# Side-chain swaps in a nanobody against Arabidopsis FAD synthetase 1

A lone tryptophan, set in a loop, distinguished a site otherwise rich in arginines and phenylalanines. It belonged to the target, chloroplastic FAD synthetase 1 (RIBF1) of Arabidopsis thaliana. All structures and changes in binding described here were computed, not measured.

Target sequence: AEGLSPVAGGIVALGKFDALHIGHRELAIQAARIGTPYLLSFVGLAEVLGWKPRAPIVAKCDRKRVLSSWASYCGNIAPVEFEIEFASVRHLNPQQFVEKLSRELRVCGVVAGENYRFGYRASGDASELVRLCKDFGISAYIINSVMDKNQVSVNTEEEDSKSKERGQVSSTRVRHALAAGDVRYVTELLGRPHRVISRTRTQDLTSKRGRISLQTSSLLNLPPGNGVYKACSLIVGDKHPISCKVIVDTSNLYIETEEERFHNSDESQEFQLLGIEFG

Starting nanobody: ELQLVESGGGLVQAGGSLTVSCAASGFTFDHYAMGWSRQAPGKERELVAAITSGGSQMYADTVKGRFTISRDNAKNTLYLQMNSLKPEDTAMYYCAAKKSYWDFDLSEYLDYWGQGTQVTVSG

Numbering ran sequentially along each chain, without an antibody scheme. Each mutant was made from, and compared with, the best design so far, called the reference.

## 1. K98Y and K99A

Two CDR3 lysines were swapped, their contacts unknown because the starting nanobody could not be placed reliably on the target. Predicted affinity fell. The mutant's placement was also uncertain, so contacts offered no explanation.

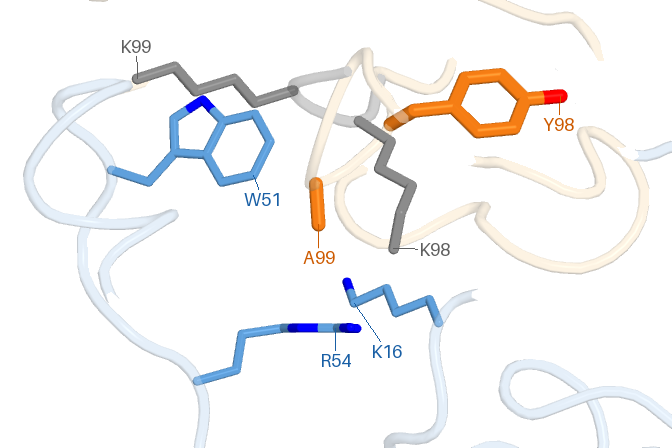
K98Y and K99A near target Lys16, Trp51 and Arg54, with the old binder laid onto the new pose (old side chains gray, new orange, target blue). Dashes in these pictures mark polar contacts in a single prediction; the discussion ignores those that don't recur across predictions.

## 2. K99P and D103G

These swaps replaced a lysine and an aspartate in CDR3, again without known partners. The mutant was predicted to bind far better and became the reference. Pro99 rested against target Trp51, while Gly103 formed backbone-to-backbone hydrogen bonds with target Lys16 and Arg117. Proline may have stiffened the loop and glycine allowed a close approach, but neither was tested alone.

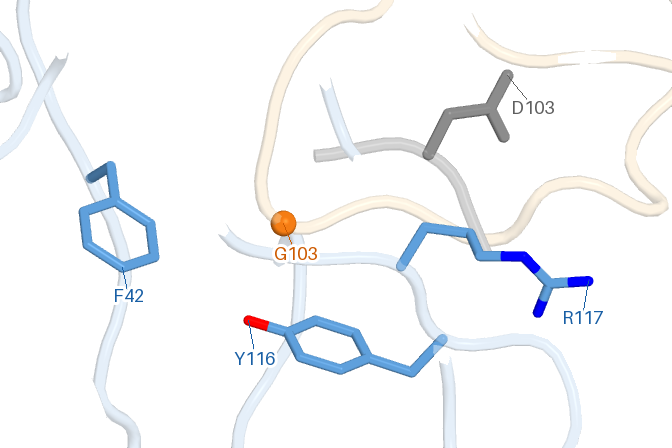
D103G near target Phe42, Tyr116 and Arg117, with the old binder laid onto the new pose.

## 3. S56T

Ser56 in CDR2, hydrogen-bonded to target Arg117, became threonine. The calculation strongly disfavored the swap, and no dependable pose emerged. Since threonine kept the hydroxyl, its extra methyl group was the likely difficulty.

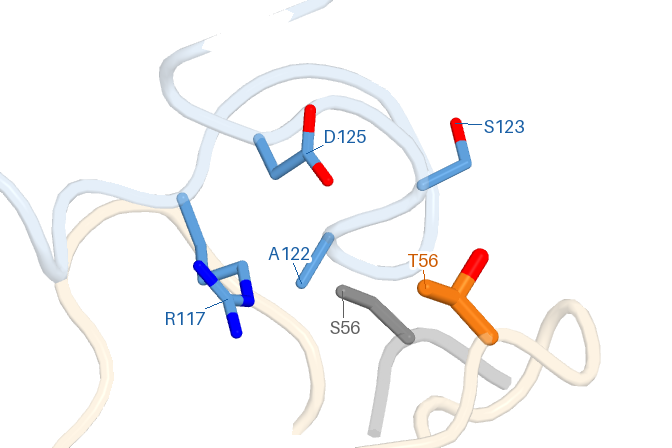
S56T beside target Arg117, Ala122, Ser123 and Asp125.

## 4. T52N

Asparagine replaced CDR2's Thr52, which lay against target Arg117 and Ala122 and hydrogen-bonded to the latter's backbone. Predicted affinity fell sharply. The pose became uncertain, perhaps because asparagine could not reproduce threonine's compact pairing of methyl and hydroxyl.

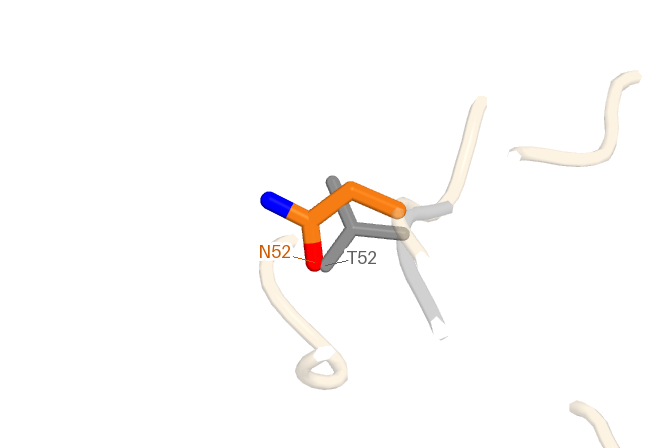
T52N, with the old binder laid onto the new pose and no target residue near enough to draw.

## 5. Y59N and L106Q

Tyr59 in CDR2 had no lasting target contact, whereas Leu106 in CDR3 leaned on target Arg117 and paired backbones with Asn115. With both swapped, the nanobody was expected to be a much weaker binder. It could not be placed reliably. Lost nonpolar packing at 106 was one possible cause, though Tyr59 might have supported the nanobody itself.

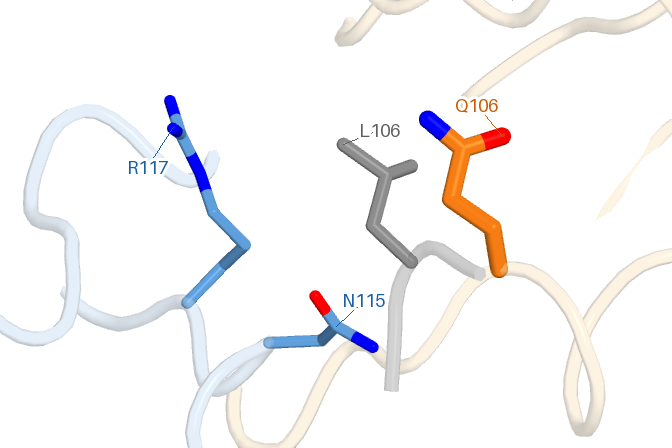
L106Q beside target Asn115 and Arg117.

## 6. G103I and L106V

Both CDR3 positions made backbone hydrogen bonds, Gly103 to target Lys16 and Arg117, and Leu106 to target Asn115. The pair of swaps was computed to be highly unfavorable. Those bonds vanished: Ile103 instead met target Phe42 and Tyr116, and Val106 only grazed target Asn115 and Arg117. Binder Asp30 also lost its salt bridge to target Arg121. Bulk at 103 may have displaced the loop, although valine could have shared the blame.

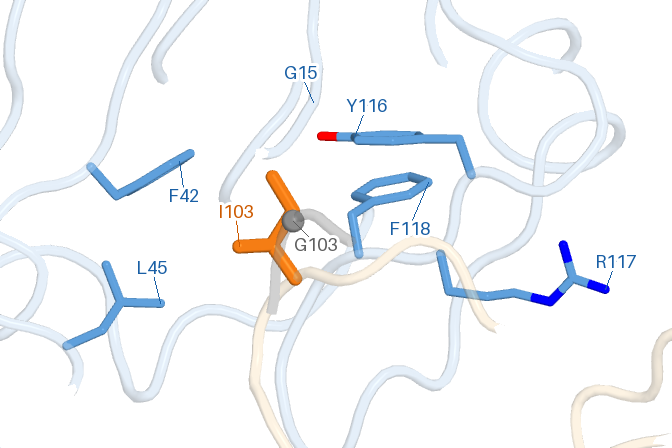
G103I among target Phe42, Leu45, Tyr116, Arg117 and Phe118.

## 7. Y59H and Y101V

Two tyrosines changed. Tyr59 had no regular partner, while Tyr101 in CDR3 contacted target Leu49, Trp51, Phe86 and Arg121 and paired backbones with Ala122. The mutant was predicted to bind far worse. His59 found no steady contact, and Val101 reached only target Leu45 and Trp51. Valine was probably too small to replace the ring, though its effect was not isolated.

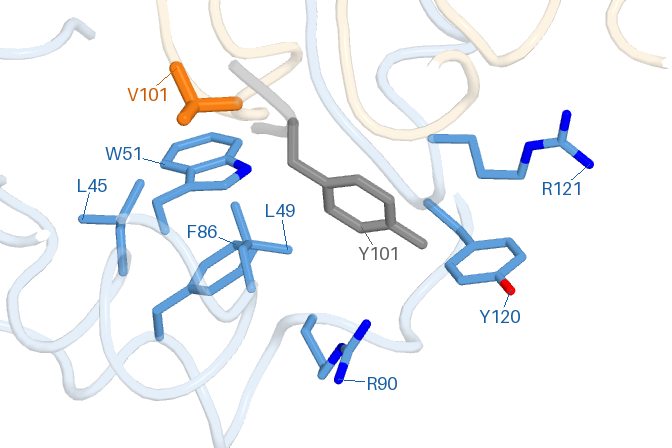
Y101V among target Leu45, Leu49, Trp51, Phe86 and Arg121.

## 8. L106I and L110F

Two CDR3 leucines were swapped: Leu106, which touched target Asn115 and Arg117, and Leu110, which had no consistent contact. Predicted affinity rose, and this mutant became the reference. Ile106 kept leucine's contacts and added packing against target Asn115, while Phe110 brushed target Thr172. A snugger fit at 106 was plausible, but either swap could have been responsible.

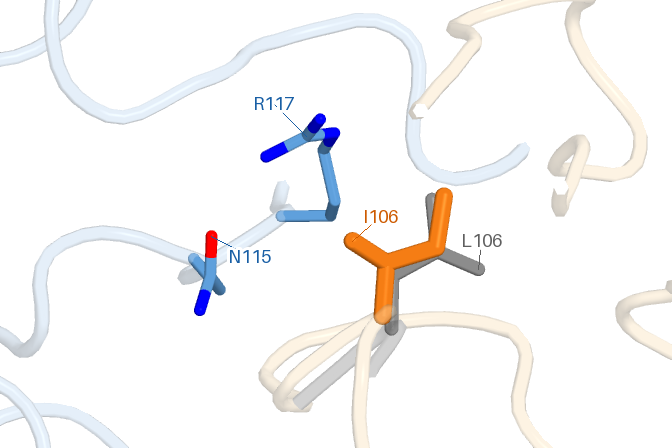
L106I beside target Asn115 and Arg117.

## 9. M58Y

Tyrosine replaced CDR2's Met58, which only skimmed target Arg117. Predicted affinity was essentially unchanged, so the reference stood. Tyr58 settled against target Asn115, but binder Glu108 lost a hydrogen bond to the backbone of target Ser171. Gains and losses may have cancelled.

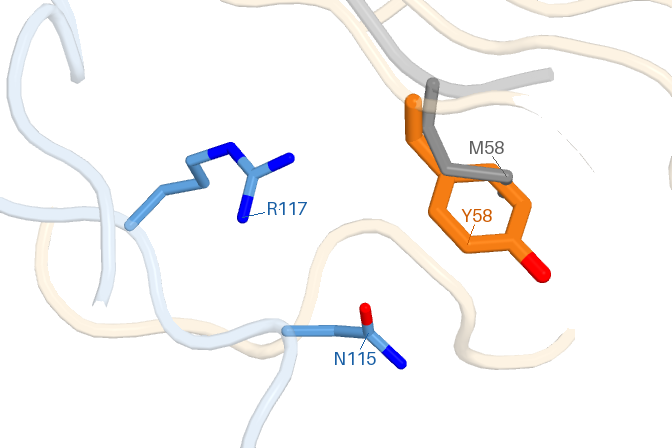
M58Y beside target Asn115 and Arg117.

## 10. G54D

Gly54 in CDR2, whose backbone bonded to that of target Arg121, became aspartate. The swap was heavily disfavored by the calculation and left no trustworthy pose. An acid might have seemed a good match for the nearby arginines, but this position probably needed glycine's small size or backbone freedom.

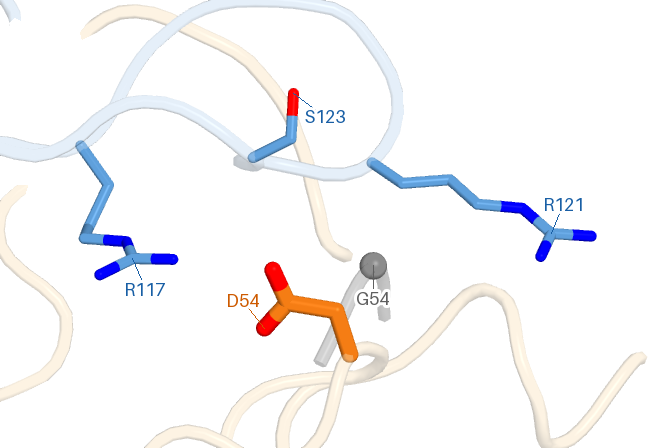
G54D beside target Arg117, Arg121 and Ser123.

## 11. M58W

Met58, with its light touch on target Arg117, now became tryptophan. This mutant was expected to be a slightly stronger binder and took over as the reference. Trp58 hydrogen-bonded to target Asn115. Elsewhere, binder Ser53 gained a bond to the backbone of target Arg121, and Gly103 lost its bond to target Lys16. The indole's hydrogen bond may have supplied the small edge that tyrosine's packing had not.

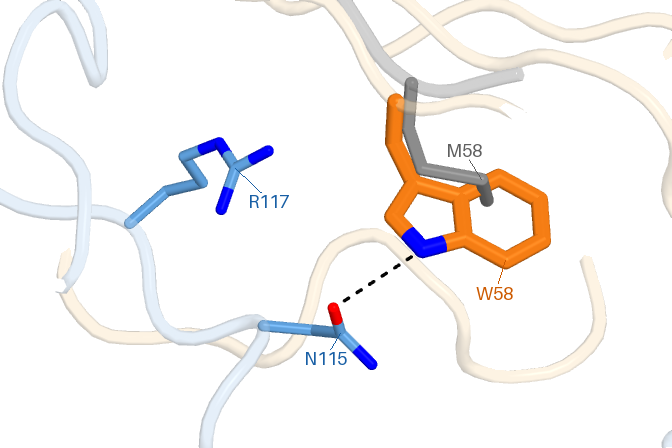
M58W beside target Asn115 and Arg117.

## 12. W58T and I106E

Trp58 and Ile106 both hydrogen-bonded to target Asn115, and the isoleucine also lay against it and Arg117. When both were swapped, predicted affinity fell steeply. No reliable pose remained. Removing two partners of Asn115 was a likely cause, though their shares could not be separated.

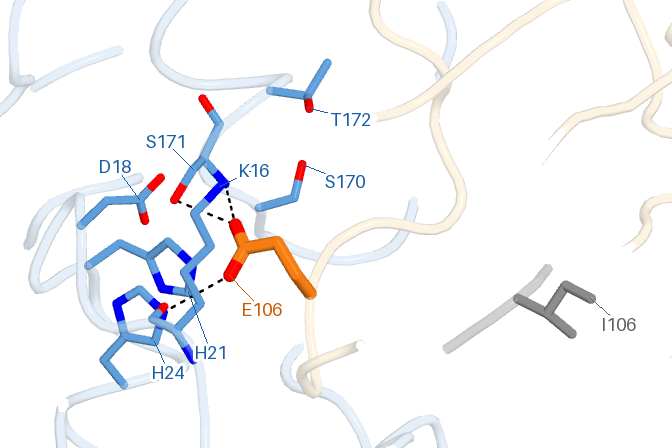
I106E near target Lys16, Asp18, His21, His24 and Ser171, with the old binder laid onto the new pose.

## 13. S100M and W102Q

In CDR3, Ser100 scarcely reached target Trp51, while Trp102 filled a largely hydrophobic target pocket that included Phe42, Phe86, Val89, Leu92, Phe97 and Phe118. The two swaps were computed to be very unfavorable. Met100 met target Arg121. Gln102 hydrogen-bonded to the target backbone at Val89, Arg90 and Gly119, but no longer reached Leu92, Phe97 or Phe118. Those bonds apparently could not repay the lost burial, although methionine may also have hurt.

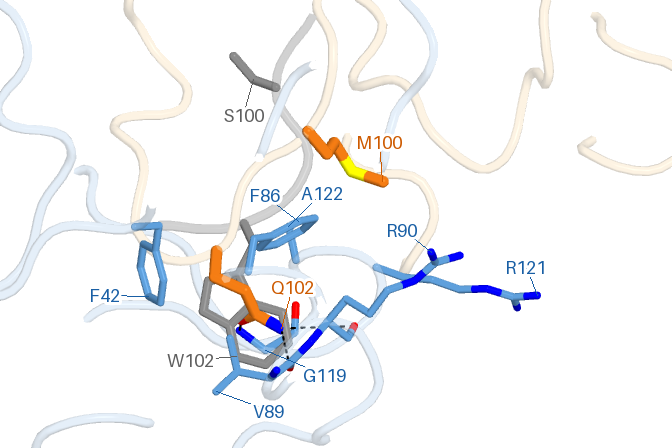
S100M and W102Q among target Phe42, Phe86, Val89, Arg90, Gly119 and Arg121.

## 14. T52M and Y109D

Thr52 touched target Arg117 and Ala122 and bonded to the backbone of Arg121 and Ala122, while CDR3's Tyr109 lay against target Thr172 and Arg173. The mutant was predicted to bind worse. Met52 kept only the packing against Ala122, whereas Asp109 gained a salt bridge to target Arg173 and a hydrogen bond to target Ser170. The losses at 52 may have outweighed these gains, consistent with T52N.

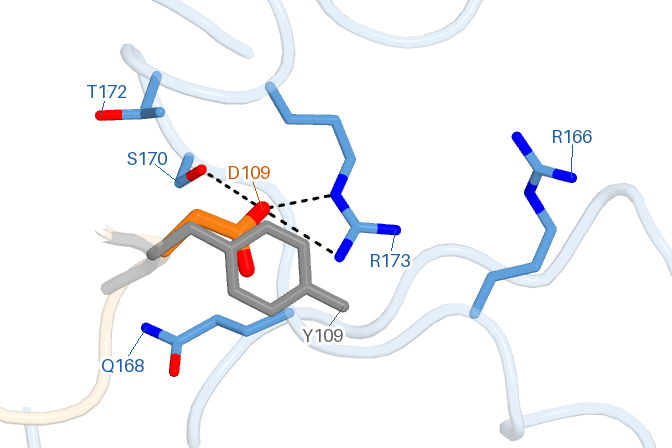
Y109D among target Arg166, Gln168, Ser170, Thr172 and Arg173.

## The final design and the target's preferences

Mutant 11 ranked best overall, carrying M58W, K99P, D103G, L106I and L110F. It had a confidently modelled interface and was predicted to bind far better than the start.

Final sequence: ELQLVESGGGLVQAGGSLTVSCAASGFTFDHYAMGWSRQAPGKERELVAAITSGGSQWYADTVKGRFTISRDNAKNTLYLQMNSLKPEDTAMYYCAAKPSYWGFDISEYFDYWGQGTQVTVSG

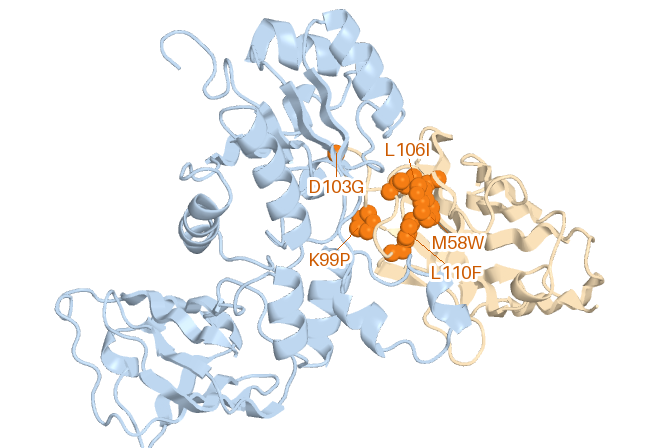
The final complex, with the target pale blue, the binder pale orange and side chains differing from the start as orange spheres.

The predictions favored a CDR3 with large aromatics at 101 and 102, one against target Trp51 and the other in the phenylalanine-lined pocket. They also favored proline at 99, glycine at 103 and isoleucine at 106, with the binder's backbone running along target Asn115 and Arg117. All these preferences came from paired swaps.

In CDR2, single swaps supported keeping the small Thr52, Gly54 and Ser56 against the target loop from Arg117 to Ala122, and slightly favored tryptophan at 58. The calculations disfavored designs that enlarged those small residues, shrank the CDR3 aromatics or made position 106 polar, even where new hydrogen bonds or a salt bridge appeared.